Mutating an antibody Fv against a Brevibacillus YabP/YqfC family sporulation protein

A lysine stands out on one strand of this site, a positive charge facing aspartates from both chains of the starting antibody. It belongs to the target, a YabP/YqfC family sporulation protein from Brevibacillus. Every structure and outcome here is computed, and none is measured.

Target sequence: MSNKHELIMVNRNKVQVSGVKDIVSLDDTSITLETTNGFLEVSGEKLKVTNLNLETGEVSIIGEVVEIKYLT

Starting Fv: VH: EVQLQQSGPELVKPGASVKISCKASGYTSTIYFMNWVKQSHGKSLEWIGDILVYFGKTSYNQKFKARATLTVDKSSSTAYMELRSLTSEDSAVYYCVKTTGDGFFGDIMDVWGTGTTVTVSS VL: DIVMTQSPASLAVSLGQRATISCRASKSVIEYDENTLHWYQQKPGQPPKLLIYLASNLHSGVPVRFSGSGSGTDFTLNIHPVEEEDVATYYCQHSFDDTRTFGSGTKLEIK

The two are predicted to dock like this:
Amino acid sequence: MSNKHELIMVNRNKVQVSGVKDIVSLDDTSITLETTNGFLEVSGEKLKVTNLNLETGEVSIIGEVVEIKYLT
Amino acid sequence: EVQLQQSGPELVKPGASVKISCKASGYTSTIYFMNWVKQSHGKSLEWIGDILVYFGKTSYNQKFKARATLTVDKSSSTAYMELRSLTSEDSAVYYCVKTTGDGFFGDIMDVWGTGTTVTVSS
Amino acid sequence: DIVMTQSPASLAVSLGQRATISCRASKSVIEYDENTLHWYQQKPGQPPKLLIYLASNLHSGVPVRFSGSGSGTDFTLNIHPVEEEDVATYYCQHSFDDTRTFGSGTKLEIK
């Protein structure tokens, strides 16, 4: 189990997030994750989740990222 | 480790439908895509579509979109593929395939099911 | 639609030698700086098994005598040294742009 939350973004088109507890919503313009440090929204275009492992709390996203925002 | 057990062989008539099950065991808390792949005798593999198991969101190969339906039952960790309006060209082995990933790209078909043989006979 | 062309359709290789299998895509399969090309092994009577992902990454548990190379449109799977257990059909597959297409396969035999 991972308690740490990290966010790594490369070239605004690849994002890896750790400390993920759940994926709240998913579409090609917005992905919302519940993390150990709050709800995180990744917004953009052509967004796709490419790797999901809730045992490790890891999520990978590709696409055209415009905004990364903590909702609380 | 994840294992994918598929339902047994099917012998069906032209025009009928078939519904194949794929039961996952091992990692029930992992969110993943379940893919379906067709392999005809003497032909290559064809991707039918996938479903994001947690949300039930589907994508289809355009060739199969009109006749295939992918569903999941999360409570039993079982994915289903229904193929309608069968012809002899649909006689094949059908595989369910779970994706896994490494790093930023992860829609990689990794764990393959046991396969289900469908025979469409006149 | 991306057409995947494998060559040769079959090859026979002596034990201990090198097998080289080619896969060509009709257009580049690079997506966000990654080559979305994968290799599978299918032994008779068995489901396919992942060997190489993203052109050159060895999947867990796969022997180091398997290697993948190439970029864009031209990709190669190498097996060196070839062993008896490598008798199988090998497939490339791209996953570019939410689509997935397999090559026609290359059957490897021991001569």

Antibody residues carry H: or L: for the heavy or light chain, target residues have no prefix, and numbering is sequential along each chain. Each trial is compared with the parent sequence, the best design so far.

Trial 1 is H:Y54→L with H:G101→F, and the predicted call is far worse. In the parent, H:Y54 in CDR-H2 rests against D22 and hydrogen-bonds to it, while H:G101 in CDR-H3 grazes N51. The variant cannot be placed reliably on the target, so there are no new contacts to show which mutation is responsible.

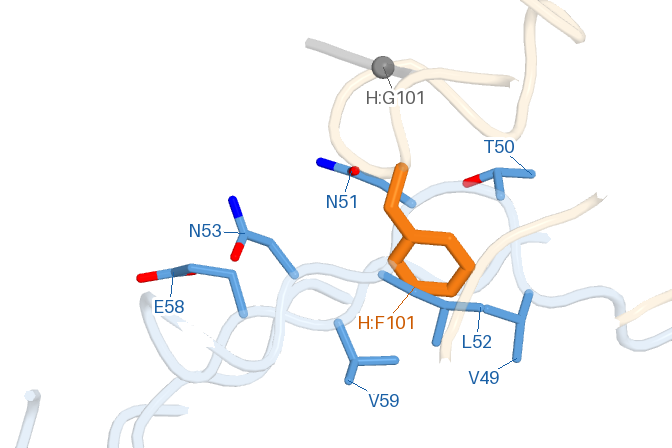
H:G101→F, laid onto the parent's pose near T50, N51 and L52, with the old side chain gray, the new one orange and target residues blue. Throughout, dashed lines are the polar contacts of just the one model drawn; only those that persist from model to model count as bonds in the text.

In trial 2, H:Y54→E with H:D102→S raises predicted binding. The glutamate gives up the hydrogen bond to D22 and only brushes L52 and L54. Position 102 in CDR-H3 stays at the fringe of N51, and H:D107 now lies against T50. These contacts do little to explain the gain. Both mutations are carried forward.

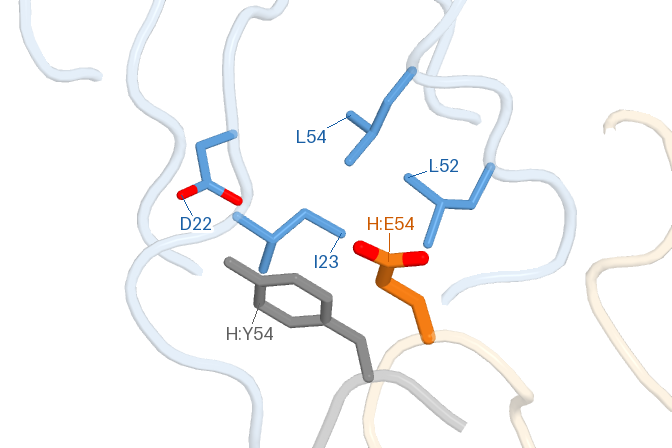
H:Y54→E beside D22, I23, L52 and L54.

Trial 3 combines H:F33→L, H:D107→N and L:E34→K, and the prediction, in brief, is far worse. In the parent, H:F33 in CDR-H1 covers V49 and T50. H:D107 in CDR-H3 forms a salt bridge with K48 and pairs its backbone with that of T50, while L:E34 in CDR-L1 bridges to K14. No dependable complex emerges. Taking acidic partners away from these lysines is a plausible cause, though the lost ring may also count.

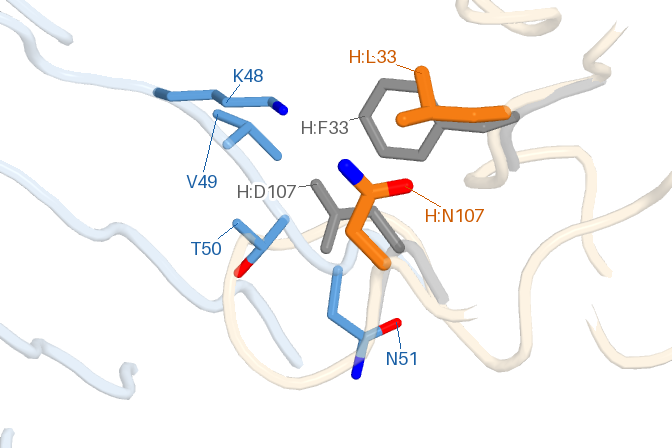
H:D107→N and H:F33→L, laid onto the parent's pose by K48, V49, T50 and N51.

Trial 4 tests H:G101→S with H:D107→Y on the target: a predicted impairment. The serine loses the glycine's backbone hydrogen bond to N51. The tyrosine lies against T50 and I62, but keeps neither the K48 salt bridge nor the backbone pairing with T50. Elsewhere, H:I31 replaces H:Y32 on L52, and H:F104 trades V10 for S60. Added bulk seems a poor exchange for the polar bonds.

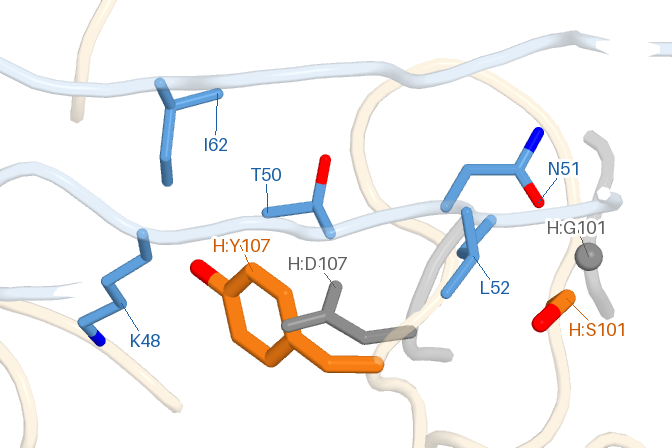
H:D107→Y and H:G101→S with K48, T50, N51 and I62.

As a result of H:S29→N and H:F104→L in trial 5, predicted affinity is lost. H:S29 in CDR-H1 hydrogen-bonds to E55, whereas the asparagine only skims L52 and L54. The ring of H:F104 in CDR-H3 sits across V10, K14, V15 and Q16, but the leucine ends up against K48, with the antibody in a different pose. The broad, flat ring may help set the orientation, although its effect is not isolated.

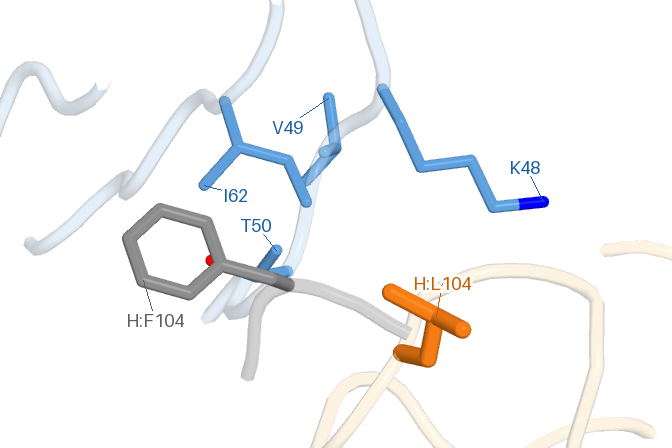
H:F104→L near K48, V49, T50 and I62, with the parent laid onto the new pose.

For predicted binding, trial 6's H:D107→F with L:D98→E is detrimental. The phenylalanine touches K48, T50 and I62 without the aspartate's salt bridge or backbone bond, and H:I31 again replaces H:Y32 on L52. In CDR-L3, the glutamate stays against K48 but loses the salt bridge that L:D98 makes. Its charge is unchanged, which suggests that reach and geometry also matter around this lysine.

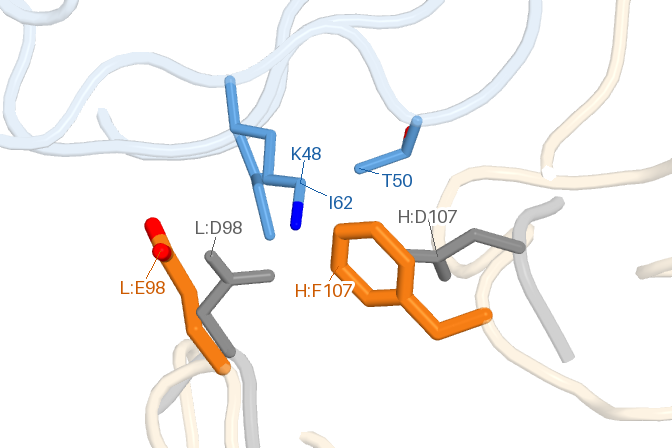
H:D107→F and L:D98→E around K48, T50 and I62.

Trial 7 is H:T99→P with H:F105→G, both in CDR-H3, and the computed call is little difference. Position 99 has no lasting target contact either way, and the glycine gives up the ring's contact with I62. The H:D107 salt bridge, the H:F104 backbone bond to T50 and the H:Y32 contact with L52 also go. Meanwhile H:Y27 meets E55 and H:T28 hydrogen-bonds to it, which may compensate. The parent sequence stays.

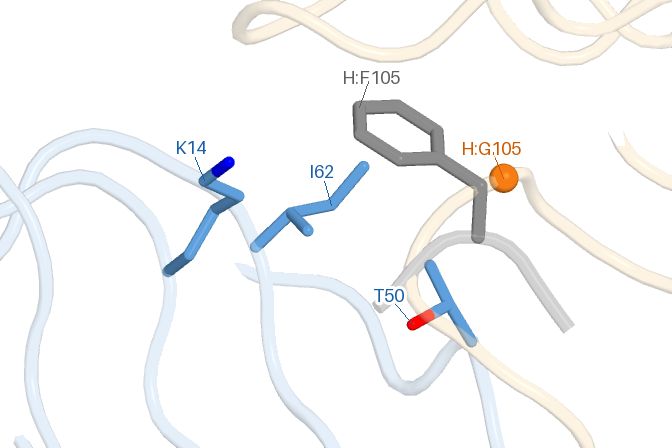
H:F105→G with K14, T50 and I62.

In trial 8, the combination of H:V53→A, H:G101→F and L:F96→Y raises modelled binding. Neither H:53 in CDR-H2 nor L:96 in CDR-L3 engages the target consistently, before or after, and H:F101 keeps the glycine's backbone bond to N51. The gains appear in CDR-H1, where H:Y32 settles against L54 and bonds to the E55 backbone, and H:F33 reaches N51. H:D107 loses some contact with T50. An indirect effect on loop positions seems likely, with no single mutation to credit. All three join the parent sequence.

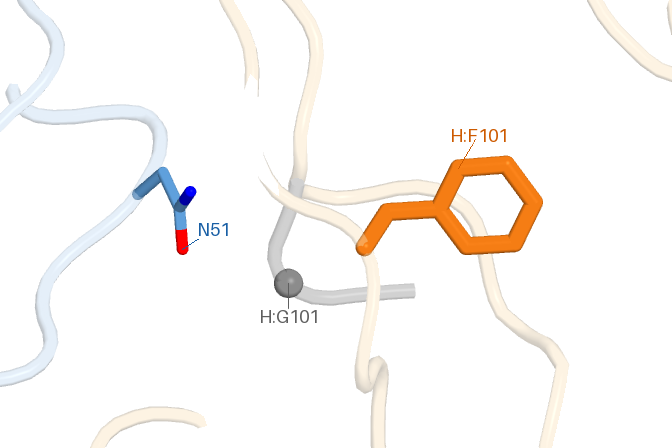
H:G101→F next to N51.

Trial 9 pairs H:E54→M with L:D98→Q, and the prediction, in a word, is worse. Methionine removes a negative charge from beside D22 and lies against I23 and L54, a chemically reasonable fit. The neutral glutamine, however, touches K48 without a salt bridge, and H:Y32 loses its bond to the E55 backbone. These losses apparently outweigh both the methionine's contacts and a regained bridge from L:E34 to K14.

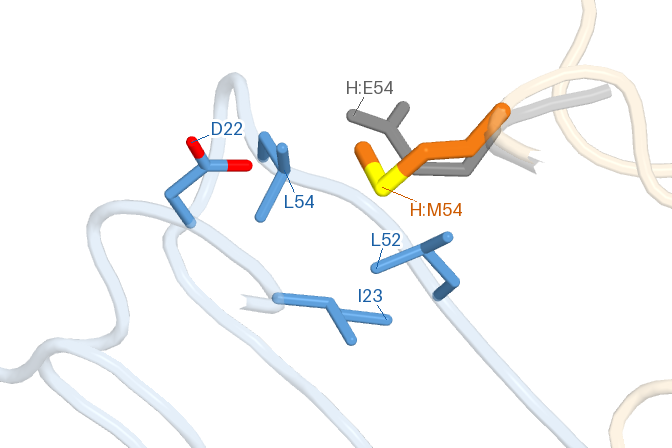
H:E54→M among D22, I23, L52 and L54.

Trial 10 tests H:F101→N with H:S102→D on the target: a predicted wash. The asparagine leans on N51 in place of the backbone bond, and the aspartate has no persistent contact where the serine grazes N51. Backbone pairing with T50 passes from H:D107 to H:G106, and H:Y32 loses its E55 backbone bond. The loop seems able to absorb these changes while holding the strand. Neither mutation is kept.

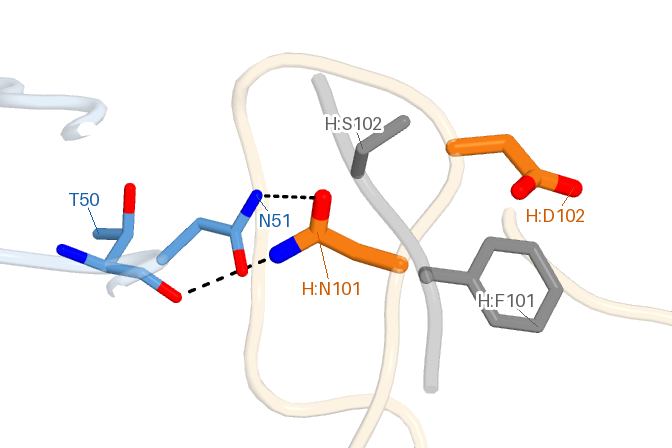
H:F101→N and H:S102→D beside T50 and N51.

With H:Y32→R, H:G103→K and H:F105→I in trial 11, a great deal of predicted affinity is lost. The parent's H:Y32 lies along L52, N53 and L54 and bonds to the backbone of L54 and E55. In CDR-H3, the H:G103 backbone bonds to S60 and H:F105 rests on I62. The variant finds no convincing pose. Since trial 7 tolerates losing the ring at 105, the long cationic replacements for the tyrosine and glycine are the likelier causes.

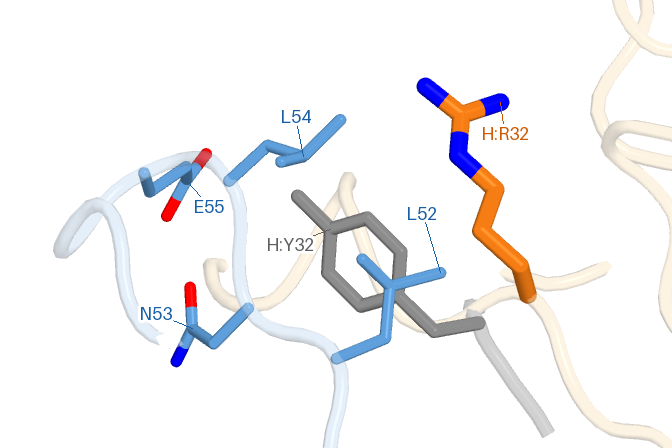
H:Y32→R with L52, N53, L54 and E55.

For modelled binding, trial 12's H:Y32→F with H:D107→A is strongly detrimental. Phenylalanine lacks only the tyrosine's hydroxyl, yet it holds no stable contact with the stretch from L52 to E55. The alanine just brushes T50, without the salt bridge or backbone pairing. L:E34 regains its bridge to K14, which does not make up the difference. The hydroxyl may anchor the ring, but its share cannot be separated from the aspartate's.

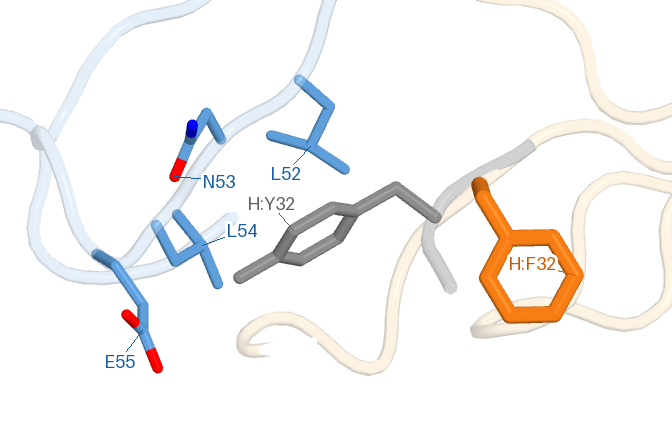
H:Y32→F beside L52, N53, L54 and E55.

Trial 13 is H:S102→G, H:D107→M and L:D98→T, and the predicted call is far worse. The parent's serine only skims N51, whereas both aspartates form salt bridges with K48. No trustworthy placement is found for the variant. Stripping K48 of its acidic partners is the simplest explanation, though the glycine could also loosen CDR-H3.

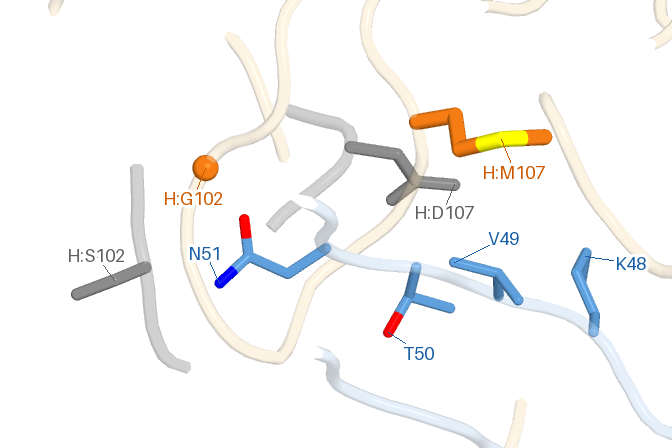
H:D107→M and H:S102→G near K48, V49, T50 and N51.

In trial 14, H:F104→Y with H:F105→L sharply lowers predicted binding. The tyrosine leaves the patch of V10, K14, V15 and Q16 and merely grazes T50 and N51, while position 105 moves from I62 to T50. The antibody shifts, bringing H:I31 onto I23 and L52, and H:L52 onto L26. It loses the H:T30 bond to E55 and the H:Y32 contacts with L52 and N53. The patch may have no room for a hydroxyl, although the leucine could contribute.

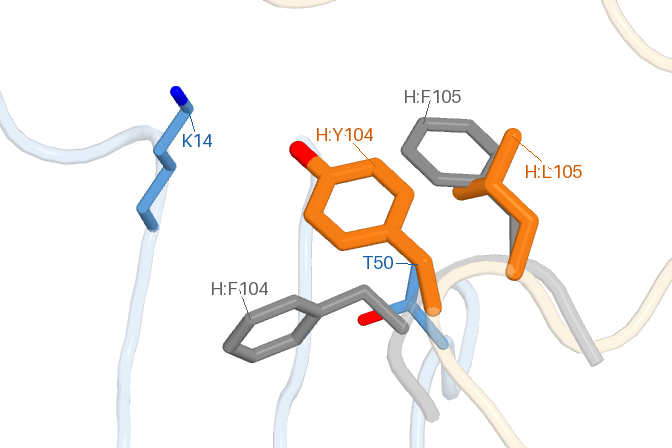
H:F104→Y and H:F105→L near K14 and T50, with the parent laid onto the new pose.

Trial 15 restores two starting residues through H:E54→Y and H:F101→G, and the prediction, in a word, is better. The tyrosine replaces a like-charge approach to D22 with a hydrogen bond and spreads over I23, L52 and L54. The glycine keeps the backbone bond to N51. H:D107 settles against T50 and L:E34 bridges to K14, while H:Y32 loses its E55 backbone bond. The contacts point to the tyrosine, though it is not tested alone. Both mutations are kept.

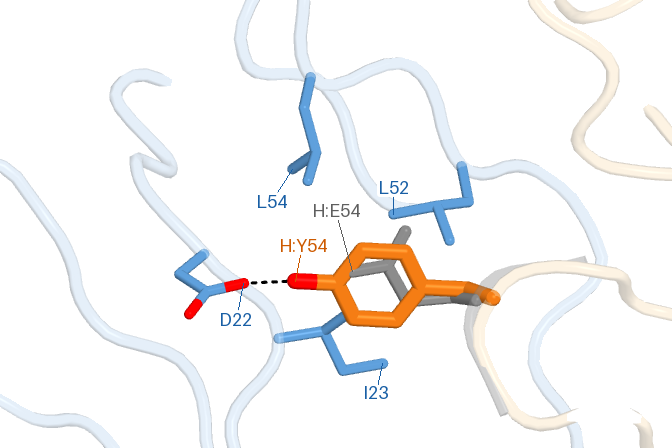
H:E54→Y with D22, I23, L52 and L54.

The design from trial 15 is the best overall, with a confidently modelled interface, and is predicted to be far better than the start. It differs from the start only by H:V53→A, H:D102→S and L:F96→Y. None is a main contact, so they probably act through the way the loops sit.

Final Fv: VH: EVQLQQSGPELVKPGASVKISCKASGYTSTIYFMNWVKQSHGKSLEWIGDILAYFGKTSYNQKFKARATLTVDKSSSTAYMELRSLTSEDSAVYYCVKTTGSGFFGDIMDVWGTGTTVTVSS VL: DIVMTQSPASLAVSLGQRATISCRASKSVIEYDENTLHWYQQKPGQPPKLLIYLASNLHSGVPVRFSGSGSGTDFTLNIHPVEEEDVATYYCQHSYDDTRTFGSGTKLEIK

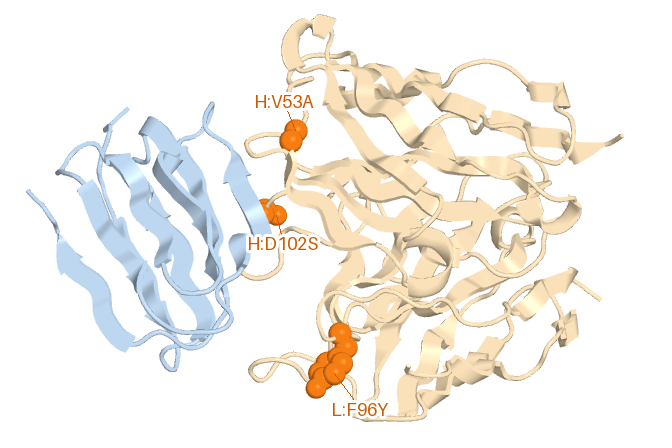
The final complex, with the target pale blue, the antibody pale orange and the side chains that differ from the start as orange spheres.

The predictions favor short acidic side chains around K48, namely H:D107 and L:D98, with L:E34 facing K14. Every variant that replaces either aspartate fares worse, always alongside other mutations, although trial 7 suggests that a lost salt bridge can be offset. They also favor a CDR-H3 backbone that can hydrogen-bond to T50, N51 and S60.

Aromatic residues carry much of the remaining modelled interface. The preferred set is phenylalanine at H:104 over V10 and K14 to Q16, tyrosine at H:32 along L52 to E55, and tyrosine at H:54 between D22 and its hydrophobic neighbors. H:F33 covers V49 to N51, while H:F55 near L26 and L:Y32 near I62 add contacts that no trial tests. Positions H:101, H:102 and H:105 look more forgiving. On these predictions, the things to avoid are neutralizing the partners of K48, placing like charges beside D22 or K14, and assuming that a similar side chain can stand in for H:Y32 or H:F104.